Researcher: The site on this ApeI dehydratase-like domain-containing protein from Pseudomonadota mixes greasy side chains with polar groups, and a binder must make up for the water it displaces from them.

The target is: MNPLLPEVLAVRRKCNESDELDEREASARVVLDLHVPPALAHFPGHFPGLPILPGVVQIDWAVRLARLHLPGCCAGAFSALEGIKFQALVLPDARLELALFWNAAKDRLEFSYANGQRKYSTGRLVFGAAA

The starting 72-residue minibinder is: QNPYEGYRVLALFVIKKMLEGYEVEKNFSAKKQILIIDLTRGDEFIRIKYDLEKYANDPMVKSSRAFISPFN

Folding the sequences together gives this model.
Amino acid sequence: MNPLLPEVLAVRRKCNESDELDEREASARVVLDLHVPPALAHFPGHFPGLPILPGVVQIDWAVRLARLHLPGCCAGAFSALEGIKFQALVLPDARLELALFWNAAKDRLEFSYANGQRKYSTGRLVFGAAA
Amino acid sequence: QNPYEGYRVLALFVIKKMLEGYEVEKNFSAKKQILIIDLTRGDEFIRIKYDLEKYANDPMVKSSRAFISPFN
Repeated sequence: MNPLLPEVLAVRRKCNESDELDEREASARVVLDLHVPPALAHFPGHFPGLPILPGVVQIDWAVRLARLHLPGCCAGAFSALEGIKFQALVLPDARLELALFWNAAKDRLEFSYANGQRKYSTGRLVFGAAA
Repeated sequence: QNPYEGYRVLALFVIKKMLEGYEVEKNFSAKKQILIIDLTRGDEFIRIKYDLEKYANDPMVKSSRAFISPFN
């Protein structure tokens, strides 16, 4: 059976021992350390001889993982993609840091995929009432 | 005939441009069903407008639009 999701190696939340205002920020942010399994079902056919993780899959993973790790995230109907930037190709076996931020006041999920200084993708998803 | 051919051609073109040093930005409106892909490199700018509504009515494209919409 070929996996559809990345392996989550670690879940990291902002740690601030002394700042009460960061409590709201800590519940709205998470960083996930991911491994992209070479056996992912998304690789066959995309593309033969050049397996590349589709951009739509990166976005799908960001929403799924945000819903699991950020309370109240992404409950409304999907409305838009804003400023989705792809800066490097994600290949099989990649190790990624997925940073997620849920802005509840704007119903907006922000994501970035990176590995240290190497940036892969970033963007925003807008949600709202059923349109 | 391959139902994903149009999307695959677009995806390969965008990847080729990324390898040539273009930055890729995508914007999408669920209300309008339009995907905008902007490719920039220095002063160079290419805009691709992909109308999912127009493609959604093509029998071949209907089976492939899941790869164009993140939530389809």

Modeller: Every complex here is modelled, and every binding outcome is a prediction rather than a measurement. Each candidate is built on the best design so far, the incumbent, and compared with it. Edited residues are the binder's; the partners they touch are the target's.

Researcher: M18, in the binder's first helix, touches target F86, Q87, A88 and L89. K26, in its first strand, touches F86 and pairs backbones with I84. Which way does binding move with M18L and K26I?

Modeller: Predicted binding improves greatly, making this the incumbent. L18 loses A88, and I26 keeps only the backbone bond. The pose shifts, bringing binder Y7 against P54 and V56, and binder F67 against I59. That wider hydrophobic contact may explain the gain, though neither edit can be credited separately.

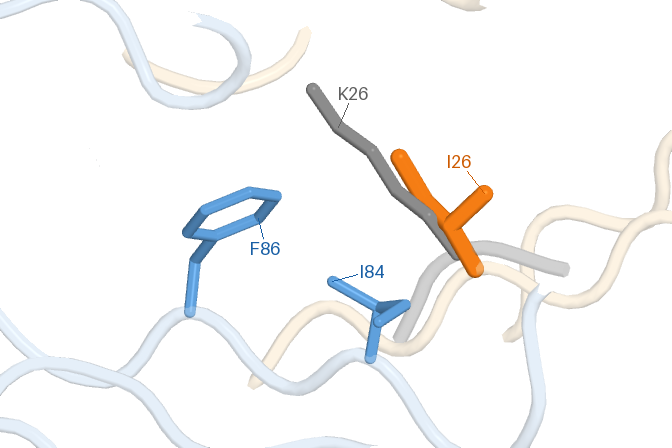
K26I beside I84 and F86, with the old side chain gray, the new one orange and target residues blue. Dashes in these pictures mark polar contacts in a single prediction; the text counts only contacts that most of the models share.

Researcher: I15, in the first helix, rests against F47, I52 and L89. Would I15D be preferred over the incumbent?

Modeller: Yes, it is predicted to bind better and is carried forward. D15 hydrogen-bonds to H46 and the G55 backbone while touching F47 and P54. Binder Y4 also bonds to H46. The carboxylate probably satisfies polar groups that isoleucine cannot.

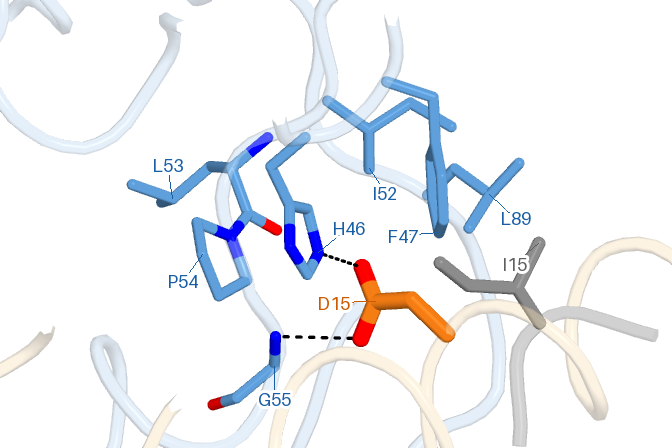
I15D among target H46, F47, P54 and G55.

Researcher: In that helix, A11 grazes H46, P54 and V56, while D15 bonds to H46 and G55. How is binding affected by A11V with D15K?

Modeller: Negatively, in the prediction. V11 touches P54, and K15 lies against F47 and I52 without either hydrogen bond. Lysine's length and opposite charge probably suit this spot poorly, though valine may contribute.

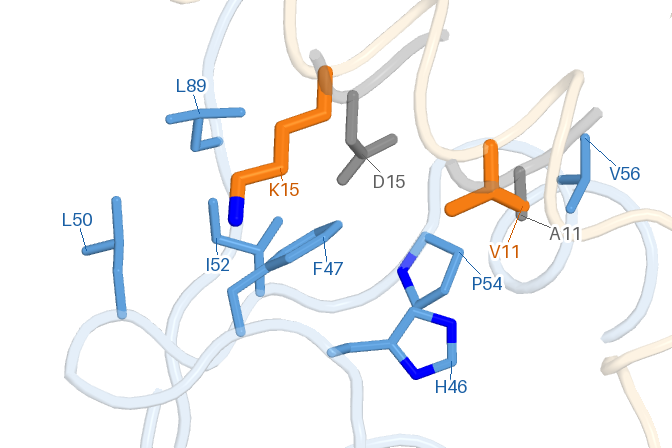
D15K and A11V near target H46, F47, I52 and P54.

Researcher: Strand residue E25 touches G83 and K85. Briefly, what is the expected effect of E25Q with D15W, which replaces the aspartate bonded to H46?

Modeller: It is expected to diminish binding greatly. Q25 keeps the same contacts, but W15 lies against L50, I52 and L89, and binder Y4 loses H46. Disruption of the polar network is the likely cost.

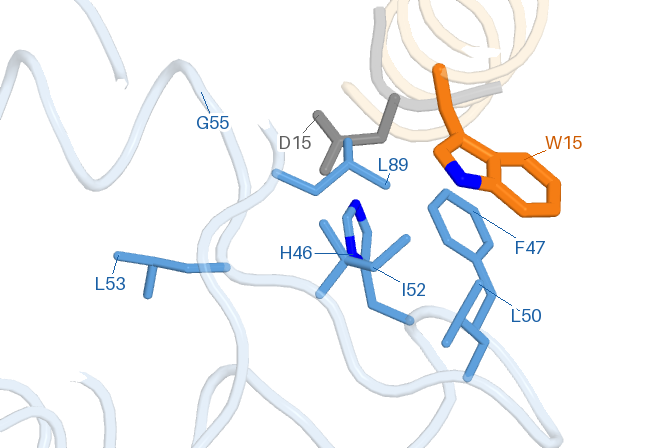
D15W near target H46, L50, I52 and L89.

Researcher: Loop residue P3 only brushes D60 and R64. What is the expected outcome of P3I with D15I, at the position bonding to H46 and G55?

Modeller: Probably diminished binding. I3 finds no lasting partner. I15 touches F47, I52 and L89, which apparently cannot repay the lost hydrogen bonds.

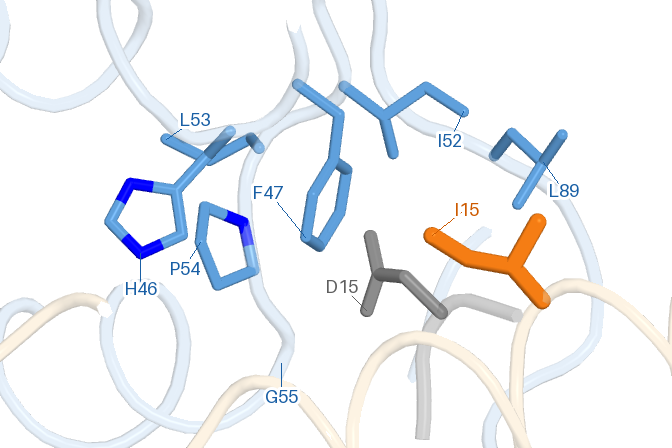
D15I near target F47, I52 and L89.

Researcher: Strand residue N27 hydrogen-bonds to the G83 backbone. Which way does binding move when N27Y accompanies D15I?

Modeller: Predicted binding deteriorates sharply. Y27 lies against E82 and G83 without that bond, and I15 again makes only greasy contacts. Losing hydrogen bonds in both places may compound the damage.

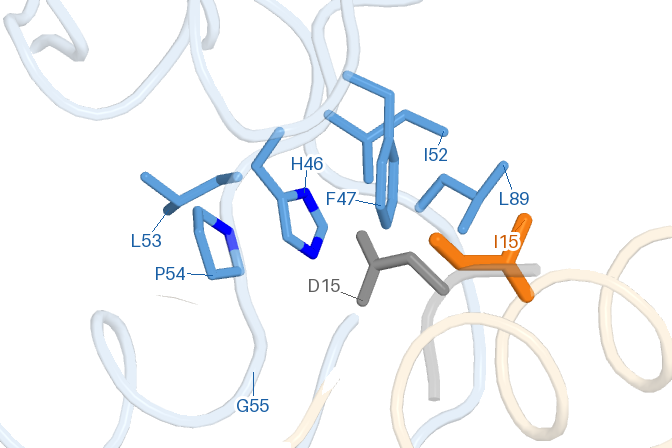
D15I with target H46, G55 and their neighbours.

Researcher: Strand residue F28 touches F78 and L81, pairing backbones with the latter. Would F28Y be preferred?

Modeller: No, neither is predicted to bind better. Y28 keeps those contacts and adds S79 and A80. The ring and backbone pairing persist, so the hydroxyl seems to add little.

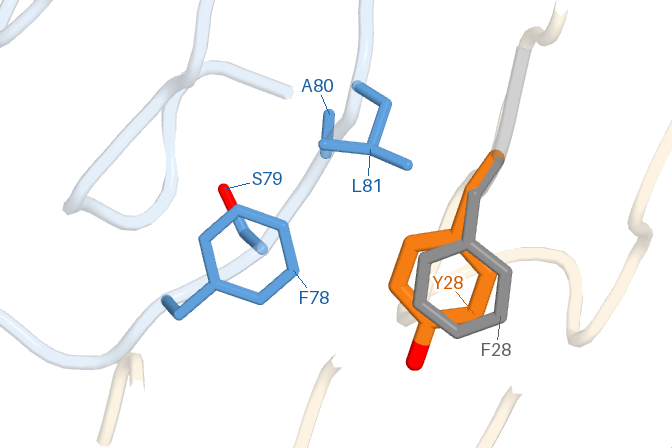
F28Y beside target F78, S79, A80 and L81.

Researcher: Q1, at the binder's tip, scarcely reaches L4. How is binding affected by Q1M with D15I, again replacing the partner of H46 and G55?

Modeller: Very negatively, by prediction. M1 has no stable contact, I15 touches F47 and I52, and binder Y4 loses its H46 bond. The missing aspartate probably matters, but the contacts don't explain why this fares worse than the pairing with P3I.

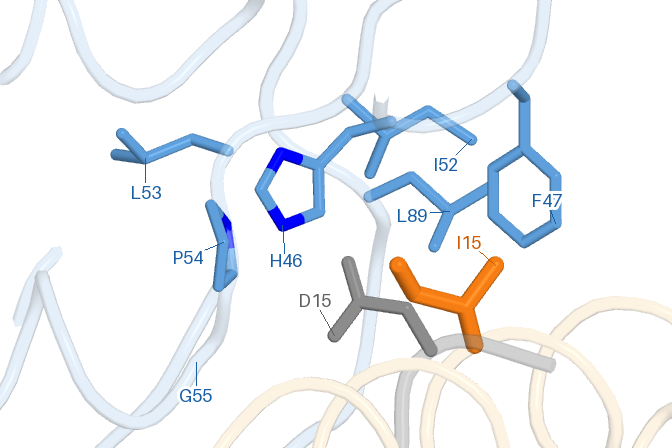
D15I amid target H46, F47 and I52.

Researcher: A11 sits just within reach of H46, P54 and V56, and F67, in the second helix, touches V56 and I59. What effect is expected from A11R with F67L?

Modeller: They are expected to diminish binding greatly. The binder has no reliable modelled placement, so there are no contacts to interpret. Arginine might be too bulky for alanine's space.

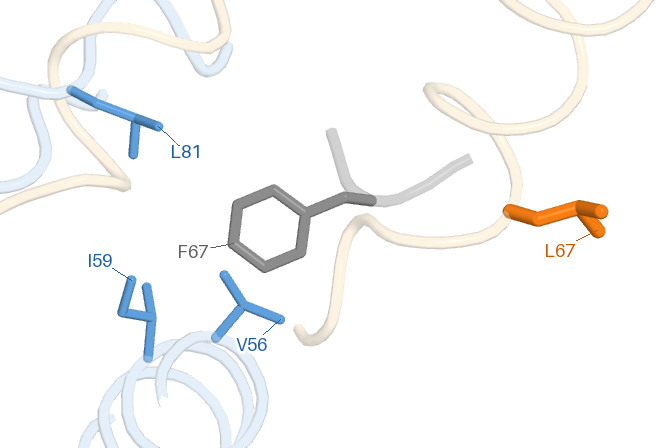
F67L, laid onto the incumbent's pose, near target V56, I59 and L81.

Researcher: What is the expected outcome of D15N alone, given aspartate's bonds to H46 and G55?

Modeller: Probably diminished binding. N15 keeps both bonds and adds one to the L53 backbone, so hydrogen bonding alone doesn't explain the drop. Asparagine is similar in size but neutral, suggesting that the negative charge matters beside histidine and backbone amides.

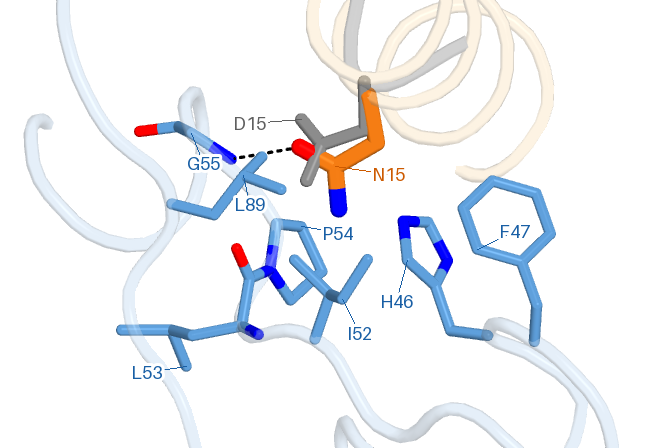
D15N beside target H46, L53 and G55.

Researcher: Which way does binding move with F67L alone, replacing the ring against V56 and I59?

Modeller: Neither way, in the prediction, so the incumbent stays. L67 keeps V56, while binder F71 picks up I59, perhaps compensating. This points to A11R, alone or in combination, as the earlier pair's problem.

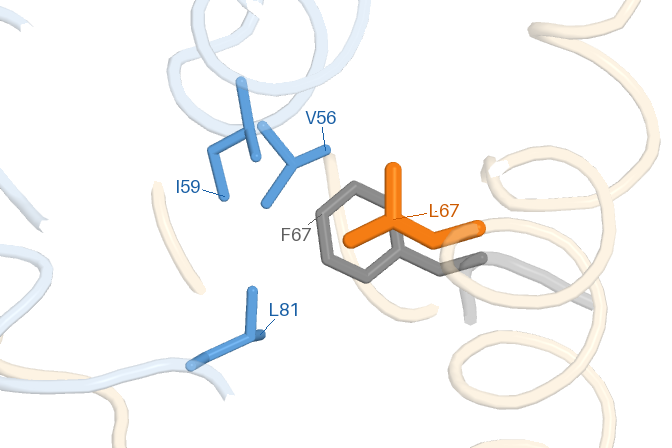
F67L beside target V56, I59 and L81.

Researcher: In the second helix, S64 has no consistent partner and P70 skims R67. Would S64F with P70L be preferred?

Modeller: Yes, this candidate is predicted to bind better and becomes the incumbent. F64 meets L81, and L70 meets D60. Phenylalanine plausibly covers exposed hydrophobic surface, and removing proline may steady the helix, but their shares can't be separated.

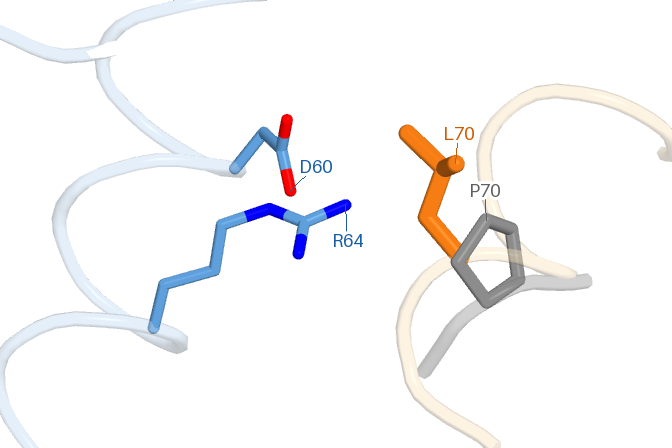
P70L near target D60 and R64.

Researcher: Loop residue Y4 touches H42 and P54 and bonds to H46. L19, in the first helix, touches F47, I52 and L89. How is binding affected by Y4F with L19M?

Modeller: It isn't, really, according to the prediction. F4 keeps its neighbours without the hydrogen bond, and M19 loses L89. The tyrosine hydroxyl therefore looks dispensable.

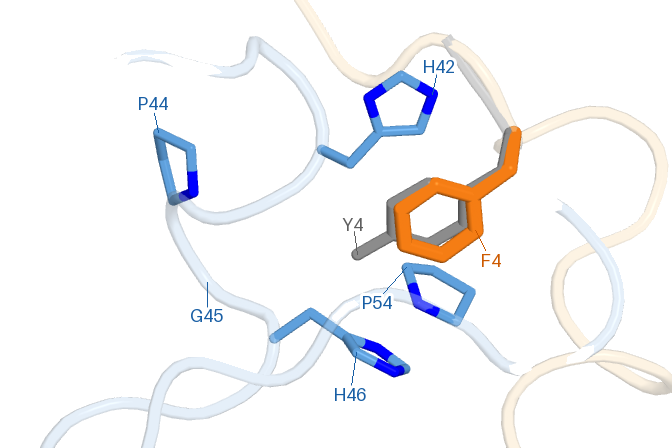
Y4F among target H42, H46 and P54.

Researcher: L12, in the first helix, touches F47, and F28 lies against F78 and L81. What effect is expected from L12W with F28W?

Modeller: No appreciable effect is expected. W12 adds a hydrogen bond to H46. W28 touches F78, S79 and A80, keeping only its backbone bond with L81. Both sites seem to accommodate larger rings without net benefit.

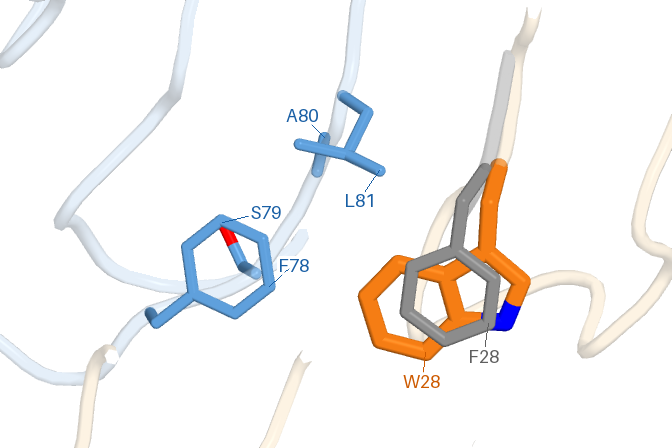
F28W beside target F78, S79, A80 and L81.

Researcher: L18 touches F86 and L89. F71, in the second helix, contacts I59, V63, F78, L125 and F127, and its backbone bonds to R67. What is the expected outcome of L18Q with F71L?

Modeller: Probably unchanged binding. Q18 adds a bond to the F86 backbone, while L71 retains I59, F78 and the R67 bond. A gain and a loss may cancel, or both edits may be neutral.

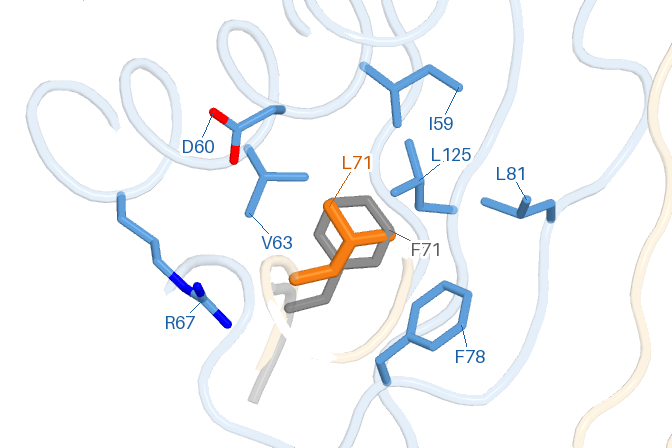
F71L among target I59, V63, F78 and L125.

Researcher: E25 touches G83 and K85, and N27 bonds to G83. Which way does binding move with E25Y and N27R?

Modeller: Predicted binding stays about level. Y25 touches K85, while R27 loses the bond and merely grazes L81. This stretch may rely more on backbone pairing than on these side chains.

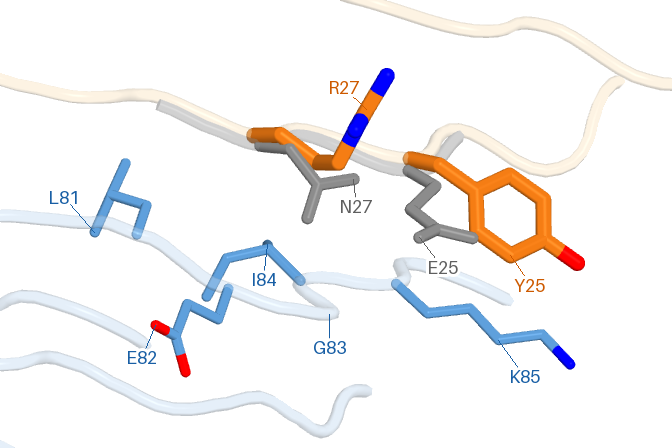
E25Y and N27R along target L81 to K85.

Researcher: L19 covers F47, I52 and L89, and loop residue A30 touches S79 and pairs backbones with it. Would L19R with A30L be preferred?

Modeller: No, neither design is predicted to bind better. R19 keeps the same partners, probably through its hydrocarbon stem. L30 keeps the pairing and adds F78, with no evident net gain.

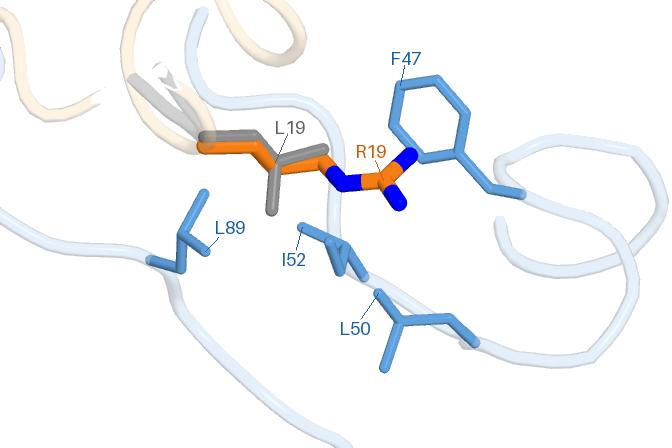
L19R near target F47, L50, I52 and L89.

Researcher: L70 rests against D60. How is binding affected by L70I?

Modeller: Hardly at all, in the model. I70 also touches D60, so the two similarly sized side chains appear interchangeable.

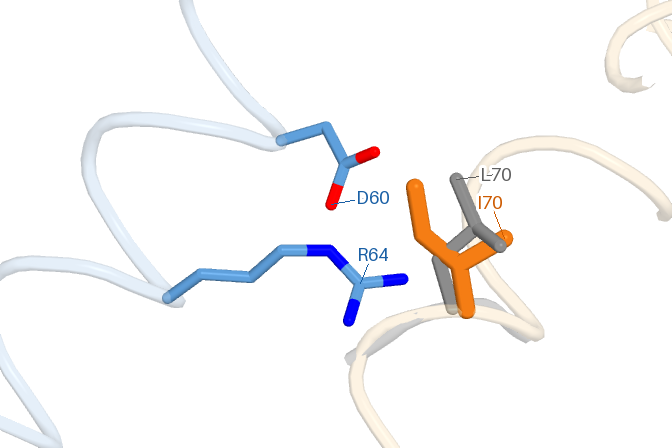
L70I near target D60 and R64.

Researcher: Which design comes out best overall?

Modeller: The one carrying I15D, M18L, K26I, S64F and P70L, which is predicted to bind far better than the start and has a confidently modelled interface.

Its sequence is: QNPYEGYRVLALFVDKKLLEGYEVEINFSAKKQILIIDLTRGDEFIRIKYDLEKYANDPMVKSFRAFISLFN

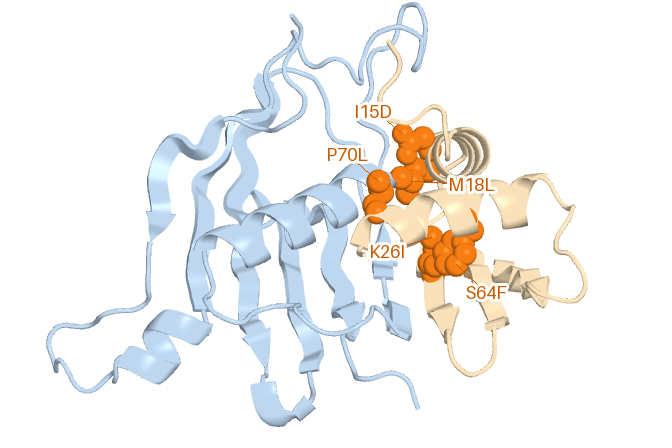
The final complex, with the target pale blue, the binder pale orange and side chains that differ from the start as orange spheres.

Researcher: What does this target want from a binder?

Modeller: The predictions favor aspartate at binder position 15, facing target H46 and the G55 backbone. Around it they favor hydrophobic coverage: binder L18 and I26 on target F86, binder L19 on F47 and I52, and a second helix placing F64 on L81, L70 by D60, and F67 and F71 on I59. Binder positions 24, 26, 28 and 30 pair backbones with target F86, I84, L81 and S79.

Each aromatic residue tried at binder positions 4 and 28 is tolerated, as are leucine at 67 and, within paired edits, glutamine at 18 and arginine at 19. The predictions argue against arginine at binder position 11 and, most consistently, against replacing D15, even with asparagine.